Biochemist: The target is type 2 dihydrofolate reductase from Escherichia coli, and the binder is an antibody Fv.

The target sequence: MDQHNNGVSTLVAGQFALPSHATFGLGDRVRKKSGAAWQGQVVGWYCTKLTPEGYAVESESHPGSVQIYPVAALERVA

The starting binder: VH: EVQLVESGGGLVQPGRSLRLSCTASGFTFSDYIMDWVRQAPGKGLEWVAEIDKKSIDYHTEYAESVKGRFTISRDDSKSIVYLQMNSLRTEDTALYYCTRAKSDTSGDYAAFWFDVWGKGTTVTVSS VL: DIQMTQSPSSVSASVGDRVTITCRASQSIGNNLNWYQQKPGKAPKLLIYKASTLQSGVPSRFSGSGSGTDFTLTISSLQPEDFASYFCQQNYPSSVTFGGGTKVEME

Predicted starting complex, target first:
């Protein structure tokens, strides 16, 4: 985490608070590593028992359109 | 020889279910993204669904028109991709192609294309 | 939403003609545009990916150009086997969509 508190609670989606160290932060520009494209900014986080680290990504070309992805599906855009 | 062979199409009534299969051969199936693309009679092409590799947690994507009704899955040990189609509608009538996809993430944008297509299997949804 | 406008919808041509087909995106998609050929009763076949890269086994009379919003497929000298429909396809930034297609038919 670039700061101890990235302005976000560790509470997500009714599960336990994981991870304590996020791979991506709010506002980070990310894209899908492969497959049907999605690219934009991280606007939220989630975790479930099957997805311990996931992110909500708002499309940079379609503001207001948000999709969720497991961390393994995403990479940071330089 | 790289091949994709679809099966499981047929005539079904609206509201019923059908499962399509696509058997892959001639390549390392587990290394590739797999998609379904459909073509209604006399119409253009419509992307339907996608399933990624194990290293991407088998992440799936769906066209809005099928989300919640269709489920894509794969069995890497058998080199098969499936499309489970529930609550079928007349507008789902089409020739369904299995496709192999490739990506290139080396540029500013992730590029993505379908380099291998099967011959398709026909699904007709009619009373 | 990215709108893909493919033109013309059909073209009548003779063997030996130069044929040009265009696709326009409603916003920039970089070079993330692919071209497919579909003959009647057959599956689509990849011709060109990333706007201008020729797929292995595709004859050199096919070429692609363009970036951003405007893309062109060119057949430099039409052959009898090139009478077919052609589709562009994009995958950026939010979904996979195909152009409406261009039918190349014998004059």
């Amino acid at each position: 985490m670039d700061q101890h508190n990235n302005g976000v609670s560790t509470l997500v989606a009714g599960q336990f608070a994981l991870p304590s160290h996020a791979t991506f932060g709010l506002g980070d520009r990310v894209r899908k590593k492969s497959g049907a494209a999605w690219q934009g900014q991280v606007v939220g986080w989630y975790c479930t028992k099957l997805t311990p680290e996931g992110y909500a990504v708002e499309s940079e070309s379609h503001p207001g359109s948000v999709q969720i992805y497991p961390v393994a599906a995403l990479e940071r855009v330089a | 020889e790289v091949q994709l062979v679809e099966s499981g199409g047929g005539l079904v009534q609206p509201g019923r279910s059908l499962r399509l299969s696509c058997t892959a051969s001639g390549f390392t199936f587990s290394d590739y993204i797999m998609d379904w693309v459909r073509q209604a009679p006399g119409k253009g092409l419509e992307w339907v669904a996608e399933i990624d590799k194990k290293s991407i947690d088998y992440h799936t994507e769906y066209a809005e028109s099928v989300k919640g009704r269709f489920t894509i899955s794969r069995d890497d040990s058998k080199s098969i991709v499936y499309l489970q189609m529930n609550s079928l509608r007349t507008e789902d009538t089409a020739l369904y192609y299995c496709t192999r996809a490739k990506s290139d993430t080396s540029g500013d944008y992730a590029a993505f294309w379908f380099d291998v297509w099967g011959k398709g299997t026909t699904v007709t949804v009619s009373s | 939403d990215i709108q893909m406008t493919q033109s013309p919808s059909s073209v009548s041509a003779s063997v030996g003609d130069r044929v040009t087909i265009t696709c326009r995106a409603s916003q920039s998609i970089g070079n993330n545009l692919n071209w497919y050929q579909q003959k009647p009763g057959k599956a689509p076949k990849l011709l060109i990916y990333k706007a201008s890269t020729l797929q292995s086994g595709v004859p050199s009379r096919f070429s692609g150009s363009g970036s951003g919003t405007d893309f062109t497929l060119t057949i430099s000298s039409l052959q009898p086997e090139d009478f077919a429909s052609y589709f562009c396809q994009q995958n950026y930034p939010s979904s996979v969509t195909f152009g409406g297609g261009t039918k190349v038919e014998m004059e």

Which site are we discussing?

Structural biologist: Mainly target residues R31 to Q39, where the basic R31, K32 and K33 lead into a loop of small residues, S34, G35, A36 and A37. The site also includes E60 to H62 and parts of I68 to E75. Every structure here, and every gain, loss or tie, is computed rather than measured. Numbering is sequential along each chain, with no antibody scheme. Binder residues are called heavy or light; the rest are the target's.

Biochemist: Call the best design so far the parent. Weaker or stronger: the mutant with heavy I56E in CDR-H2 and light P93D in CDR-L3?

Structural biologist: The starting binder has no reliable pose from which to read contacts. The prediction is neither: the mutant fares equally poorly and is just as hard to place, so the parent stays.

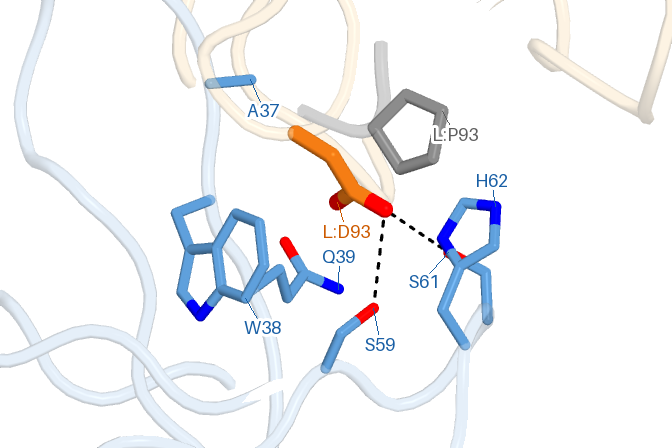
Light P93D near target A37, W38 and H62, with the old binder laid onto the new pose, the old side chain gray, the new one orange and target residues blue. Dashes in these pictures mark polar contacts in a single prediction; a bond that most other predictions lack is treated as absent in the text.

Biochemist: Is the mutant with heavy I33D in CDR-H1 and heavy A110Q in CDR-H3 a better binder than the parent?

Structural biologist: Yes, it is predicted to be far better, and becomes the parent. A defined pose appears, with heavy D33 hydrogen-bonding to S34 and the G35 backbone. Heavy Q110 bonds to the backbone of S34 and G35 and rests against S34 and A37. A loop of small residues leaves its backbone accessible, which probably suits these polar side chains, though I cannot divide the credit.

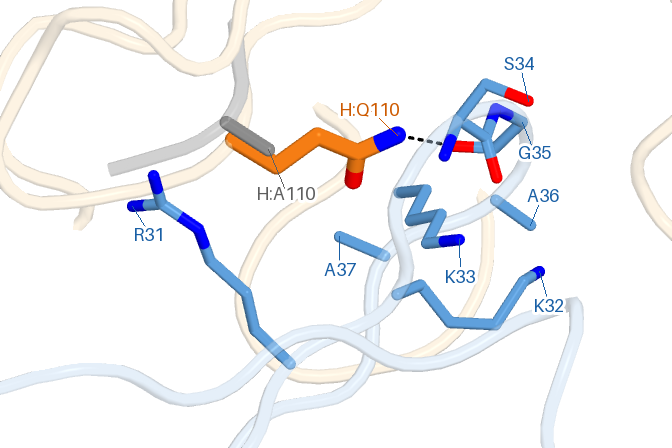
Heavy A110Q beside target R31 through A37.

Biochemist: Light Q27, in CDR-L1, hydrogen-bonds to H62. Is light Q27N an upgrade or a downgrade?

Structural biologist: A sideways move in the predictions, and it is not kept. The shorter asparagine only grazes H62, suggesting that this hydrogen bond matters little or that shifts elsewhere compensate.

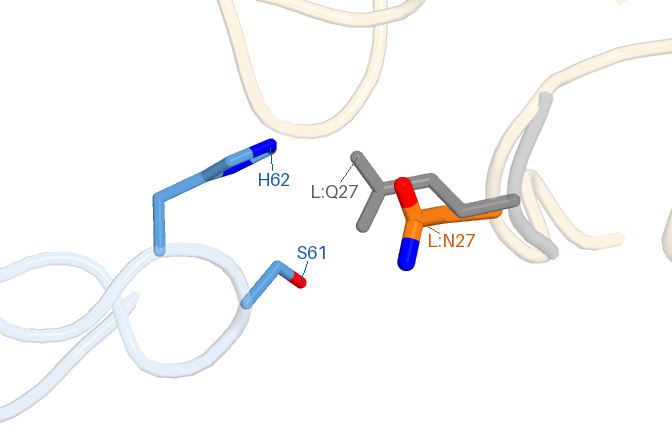
Light Q27N with target S61 and H62.

Biochemist: Heavy I56 lies against K33 and A73, and light Q27 still bonds to H62. Where does heavy I56E with light Q27Y belong: stronger, weaker or unchanged?

Structural biologist: Stronger, as modelled, and both mutations enter the parent. Heavy E56 keeps those neighbours, reaches A72 and hydrogen-bonds to S34, while light Y27 leans on H62. Heavy K53 also gains a bond to S34, and light N91 to the G35 backbone. Glutamate plausibly suits this basic neighbourhood, but either mutation could be responsible.

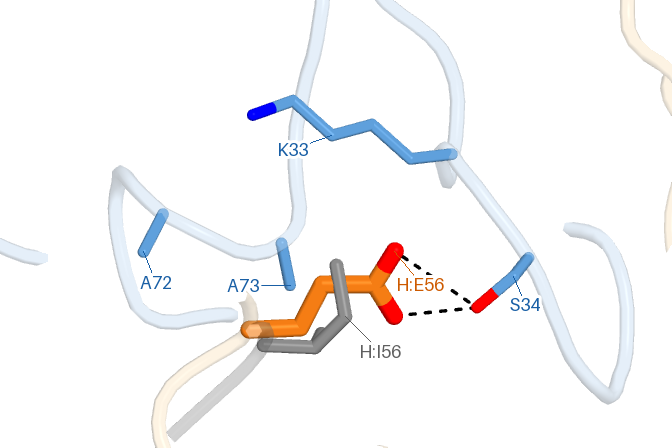
Heavy I56E among target K33, S34, A72 and A73.

Biochemist: Heavy Q110 now touches K33, S34 and A37 and bonds to the G35 backbone. Up, down or flat: binding after heavy Q110A?

Structural biologist: Predicted binding goes down. Alanine merely brushes R31, K32, K33 and A37, and the bond to G35 disappears. This reversion isolates the glutamine, whose reach and amide both seem useful.

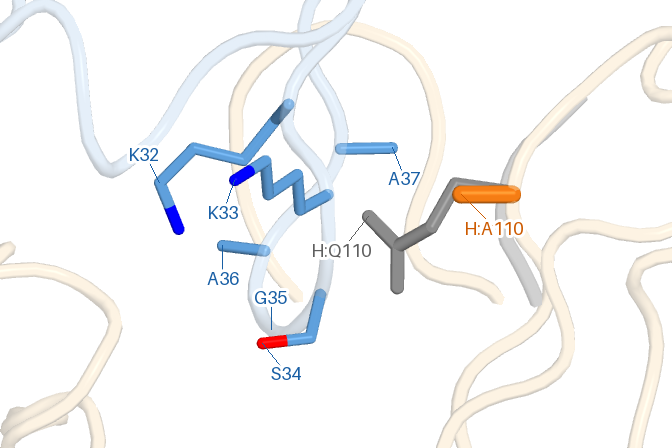
Heavy Q110A beside target K32 through A37.

Biochemist: Heavy D108, in CDR-H3, hydrogen-bonds to Q39 through its own backbone. Might heavy D108P with heavy Q110A bind more poorly?

Structural biologist: Yes, poorer binding is expected. The proline's backbone keeps the Q39 bond and also engages R31, but alanine again scarcely meets the loop. Since heavy Q110A hurts by itself, proline need not be at fault; it simply offers no rescue.

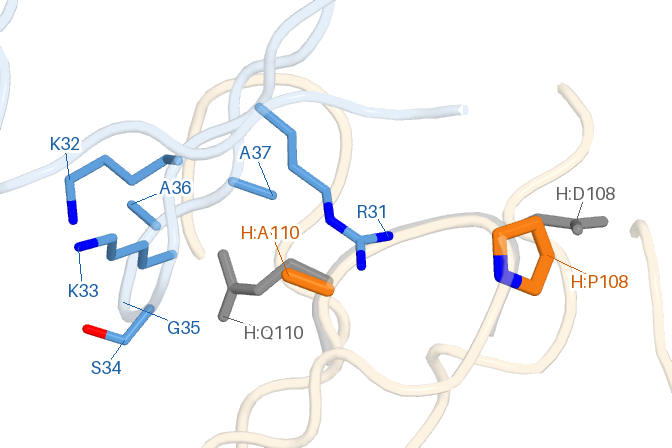
Heavy Q110A and heavy D108P with target R31 through A37.

Biochemist: Methionine has about the reach of that glutamine. Weaker or stronger with heavy Q110M?

Structural biologist: Probably weaker, by the prediction. Methionine lies along K32 to G35 and against A37, but makes no hydrogen bond, and heavy D33 loses its bond to G35 too. Nonpolar contact apparently does not replace the amide.

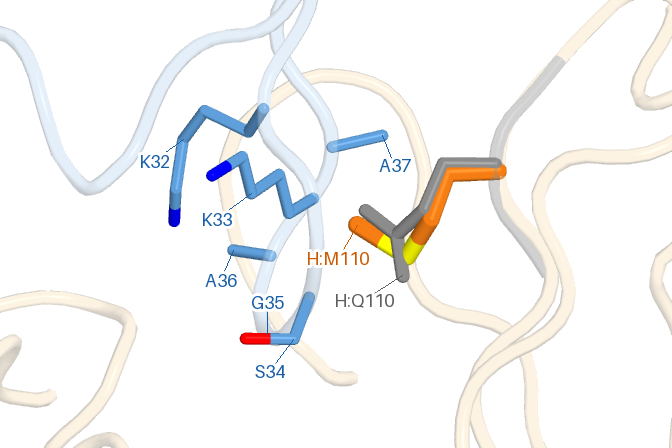
Heavy Q110M alongside target K32 through A37.

Biochemist: Heavy E50, in CDR-H2, sits against G35 and bonds to the A36 backbone, on the loop heavy Q110 holds. Is heavy E50Y with heavy Q110Y an upgrade or a downgrade?

Structural biologist: A large predicted downgrade, leaving no dependable pose. The aromatic rings may crowd the loop, but there are no contacts to confirm that.

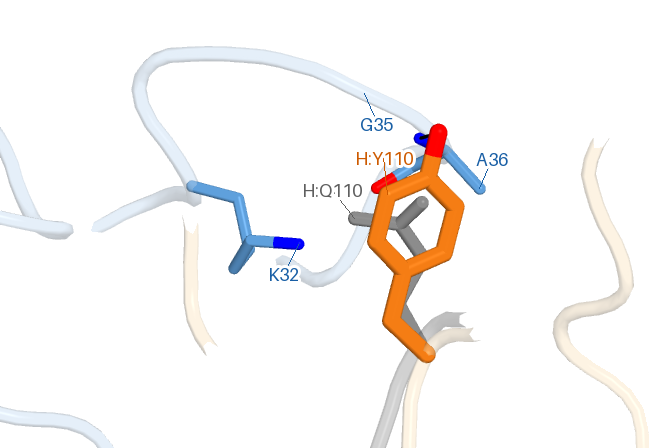
Heavy Q110Y with target K32, G35 and A36, the old binder laid onto the new pose.

Biochemist: Heavy S55, in CDR-H2, just brushes A72. Heavy T105, in CDR-H3, touches K33 and E75, and its backbone bonds to R31. How does heavy S55Y with heavy T105W sort: stronger, weaker or unchanged?

Structural biologist: Much weaker, as computed, and the binder can no longer be placed reliably. Both mutations add considerable bulk, which either position might fail to accommodate.

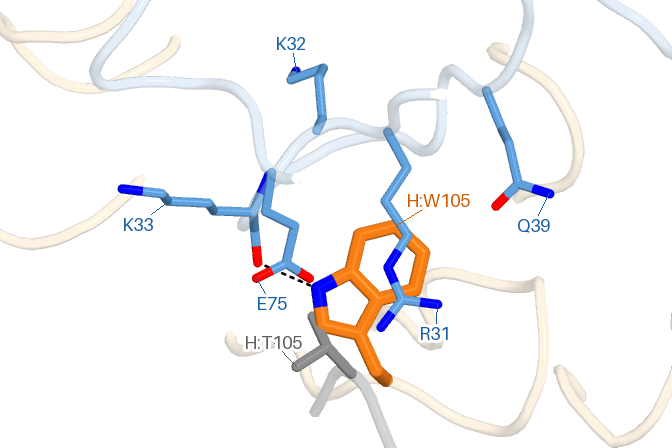
Heavy T105W near target R31, K33, Q39 and E75.

Biochemist: Take that same threonine against K33 and E75. Up, down or flat after heavy T105A alone?

Structural biologist: Down, in the model. The backbone bond to R31 survives, but contact with K33 and E75 goes, as do the bonds from heavy K53 and light N91 to S34 and G35. Threonine's side chain probably helps seat CDR-H3.

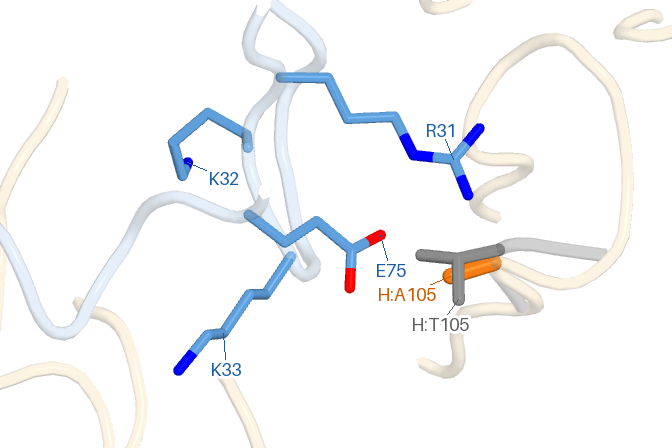
Heavy T105A with target R31, K32, K33 and E75.

Biochemist: Light S94, in CDR-L3, touches W38 and pairs backbone to backbone with A37. Might light S94N, with heavy Q110V replacing the loop-binding glutamine, bind more poorly?

Structural biologist: Yes, that is the prediction. Light N94 keeps serine's contacts and adds A36, whereas heavy V110 meets R31 and K33 without bonding to G35. Valine is the likelier culprit given the other replacements there, though it is not isolated.

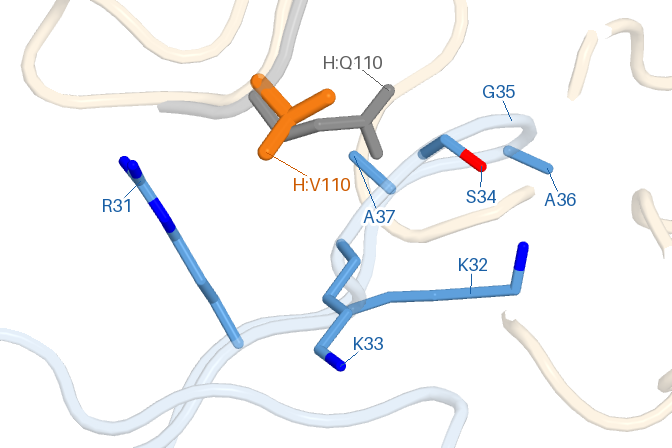
Heavy Q110V beside target R31 through A37.

Biochemist: Heavy D33 bonds to S34 and the G35 backbone. Does heavy D33N make a better binder than the parent?

Structural biologist: No, they are predicted to be on par, so aspartate stays. Asparagine holds S34 and lets go of G35, while heavy Q110 gains a bond to the K32 backbone. The negative charge therefore looks dispensable here.

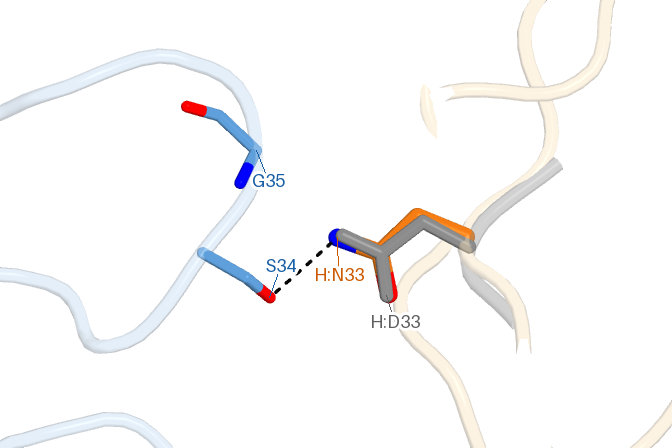
Heavy D33N with target S34 and G35.

Biochemist: Heavy T105 rests on K33 and E75, and light S94 on W38. Upgrade or downgrade: heavy T105L with light S94V?

Structural biologist: A steep downgrade in the predictions, with no trustworthy pose. Each mutation trades a small hydroxyl side chain for a larger nonpolar one, so size or polarity could matter at either position.

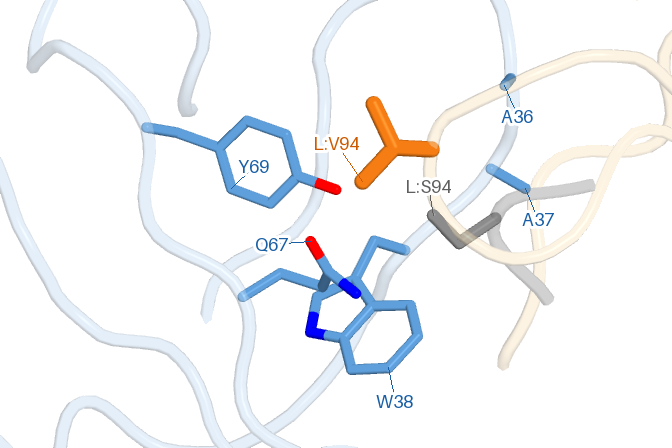
Light S94V near target A36, A37, W38 and Y69.

Biochemist: Heavy E56 bonds to S34 and touches K33, A72 and A73. Combine heavy E56K with light S94I, at the W38 contact: stronger, weaker or unchanged?

Structural biologist: Far weaker, as modelled, and the pose becomes uncertain. Lysine near K33 may be repelled, but light position 94 also receives a branched nonpolar residue again, so the cause is unresolved.

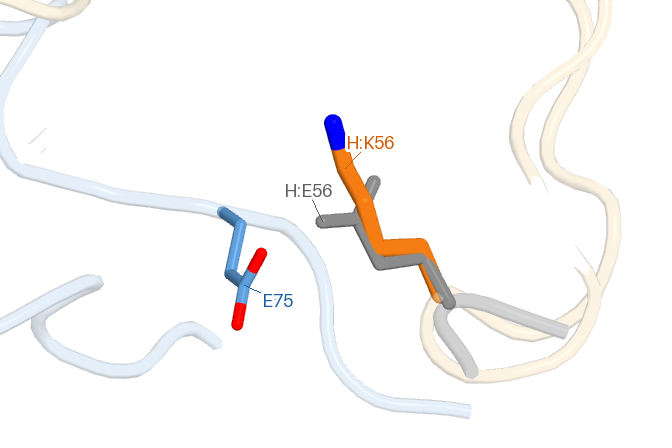
Heavy E56K with target E75, the old binder laid onto the new pose.

Biochemist: Heavy F112, in CDR-H3, lies against G35. Is binding up, down or flat after heavy F112L?

Structural biologist: Probably down, says the prediction. Leucine still meets G35, and contacts elsewhere are both gained and lost, so they give no clear explanation. A flat ring may fit better against glycine.

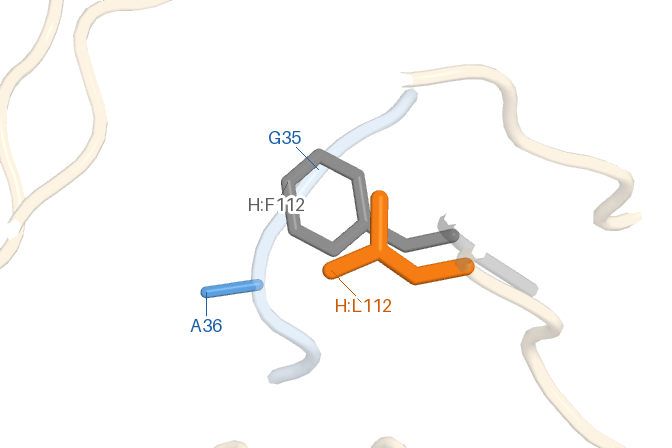
Heavy F112L beside target G35 and A36.

Biochemist: Heavy E50 bonds to the A36 backbone, and light N91, in CDR-L3, to the backbone of G35 and A37. Might heavy E50M with light N91V bind more poorly?

Structural biologist: Yes, far poorer binding is expected, without a settled pose. Both side chains lose their polar ends, which plausibly deprives the loop of hydrogen-bond partners.

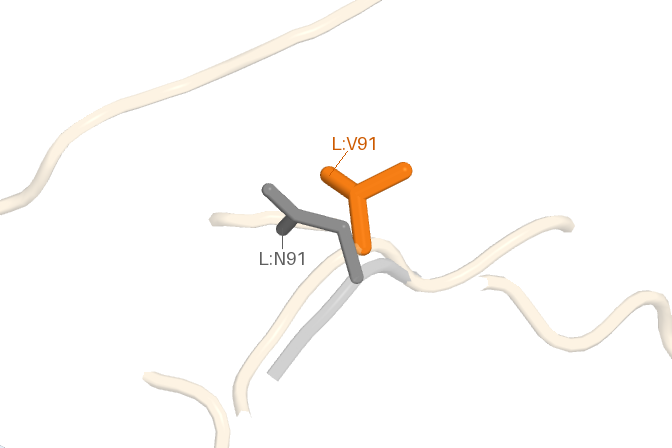
Light N91V, the old binder laid onto the new pose, with no target residue close enough to draw.

Biochemist: Heavy D52, in CDR-H2, forms a salt bridge with K32, and the heavy D108 backbone bonds to Q39. Does heavy D52Q with heavy D108L improve on the parent?

Structural biologist: No, it is predicted to be much poorer, and its placement is unreliable. Removing acidic groups near a basic stretch, including the partner of K32, is a plausible cause, but neither mutation appears alone.

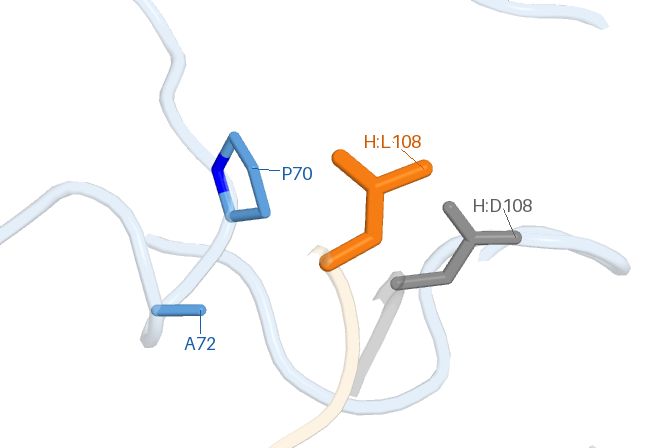
Heavy D108L with target P70 and A72, the old binder laid onto the new pose.

Biochemist: Heavy A101, in CDR-H3, makes no lasting contact with the target. Is heavy A101G an upgrade or a downgrade?

Structural biologist: A predicted upgrade, and this mutant becomes the parent. Glycine makes no lasting contact either, and heavy K53 loses its bond to S34, so the contacts do not explain the gain. Extra backbone freedom might help CDR-H3 settle.

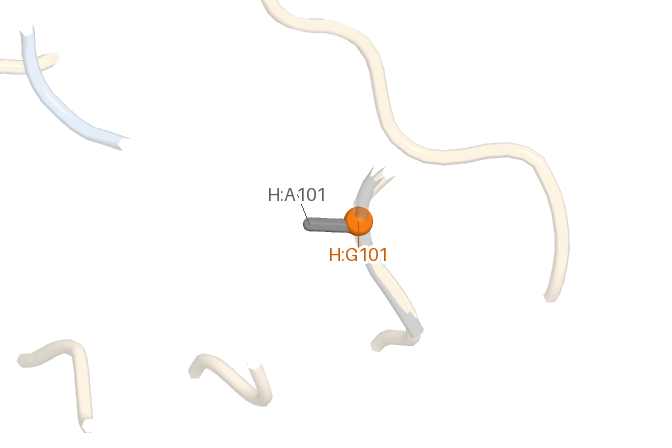
Heavy A101G, with no target residue near enough to draw.

Biochemist: In this parent, heavy T105 still touches K33 and E75, and heavy Q110 bonds to the backbone of S34 and G35. Where does heavy T105A with heavy Q110Y fall: stronger, weaker or unchanged?

Structural biologist: Far weaker, as computed. Tyrosine keeps those backbone bonds, and alanine keeps only its backbone bond to R31, while heavy G107 loses its own bond to R31. Heavy T105A hurts an earlier parent by itself, and the ring may add strain. Hydrogen bonds to the loop are apparently not enough.

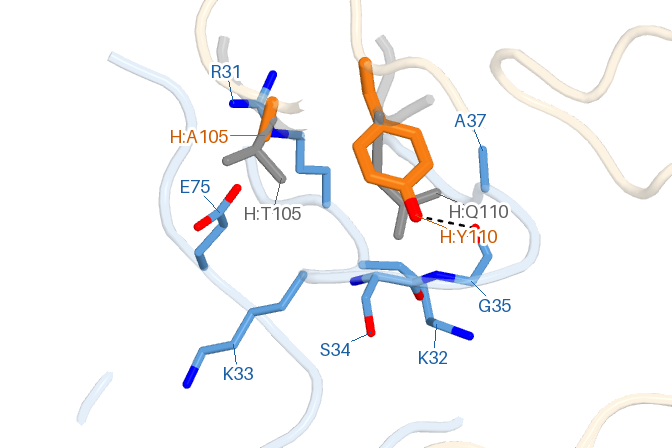
Heavy Q110Y and heavy T105A with target R31 through G35, A37 and E75.

Biochemist: Which design is best overall?

Structural biologist: The one carrying heavy I33D, heavy I56E, heavy A101G, heavy A110Q and light Q27Y. It is predicted to bind far better than the start, with moderate confidence in its interface.

Its sequence: VH: EVQLVESGGGLVQPGRSLRLSCTASGFTFSDYDMDWVRQAPGKGLEWVAEIDKKSEDYHTEYAESVKGRFTISRDDSKSIVYLQMNSLRTEDTALYYCTRGKSDTSGDYQAFWFDVWGKGTTVTVSS VL: DIQMTQSPSSVSASVGDRVTITCRASYSIGNNLNWYQQKPGKAPKLLIYKASTLQSGVPSRFSGSGSGTDFTLTISSLQPEDFASYFCQQNYPSSVTFGGGTKVEME

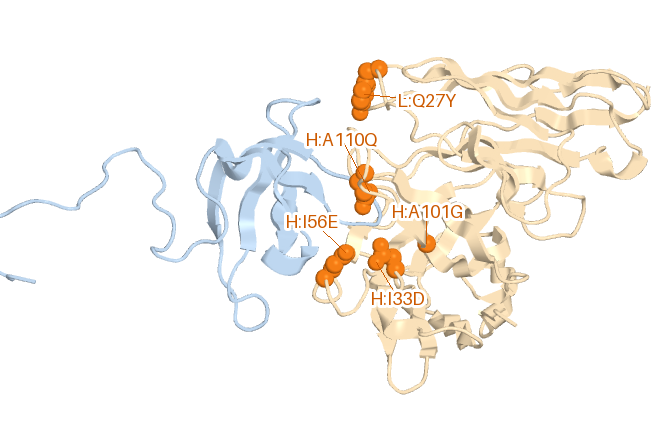
The whole final complex, target pale blue and binder pale orange, with side chains that differ from the start as orange spheres.

Biochemist: What does this target want from a binder?

Structural biologist: The predictions favor polar side chains around the S34 to A37 loop. Glutamine at heavy 110 has the clearest support, and heavy 33 accepts aspartate or asparagine. Single mutations also favor threonine at heavy 105 against K33 and E75, glycine at heavy 101, and probably phenylalanine at heavy 112 against G35.

Paired mutations give less direct support to heavy E50 and light N91 at the loop backbone, acidic heavy D52 and heavy E56 beside K32 and K33, a small light S94 by W38, and light Y27 against H62. The predictions argue against shortening heavy Q110 or making it nonpolar or aromatic. They also suggest avoiding bulk at heavy 105, and the loss of polar and acidic groups facing the loop and its basic neighbours.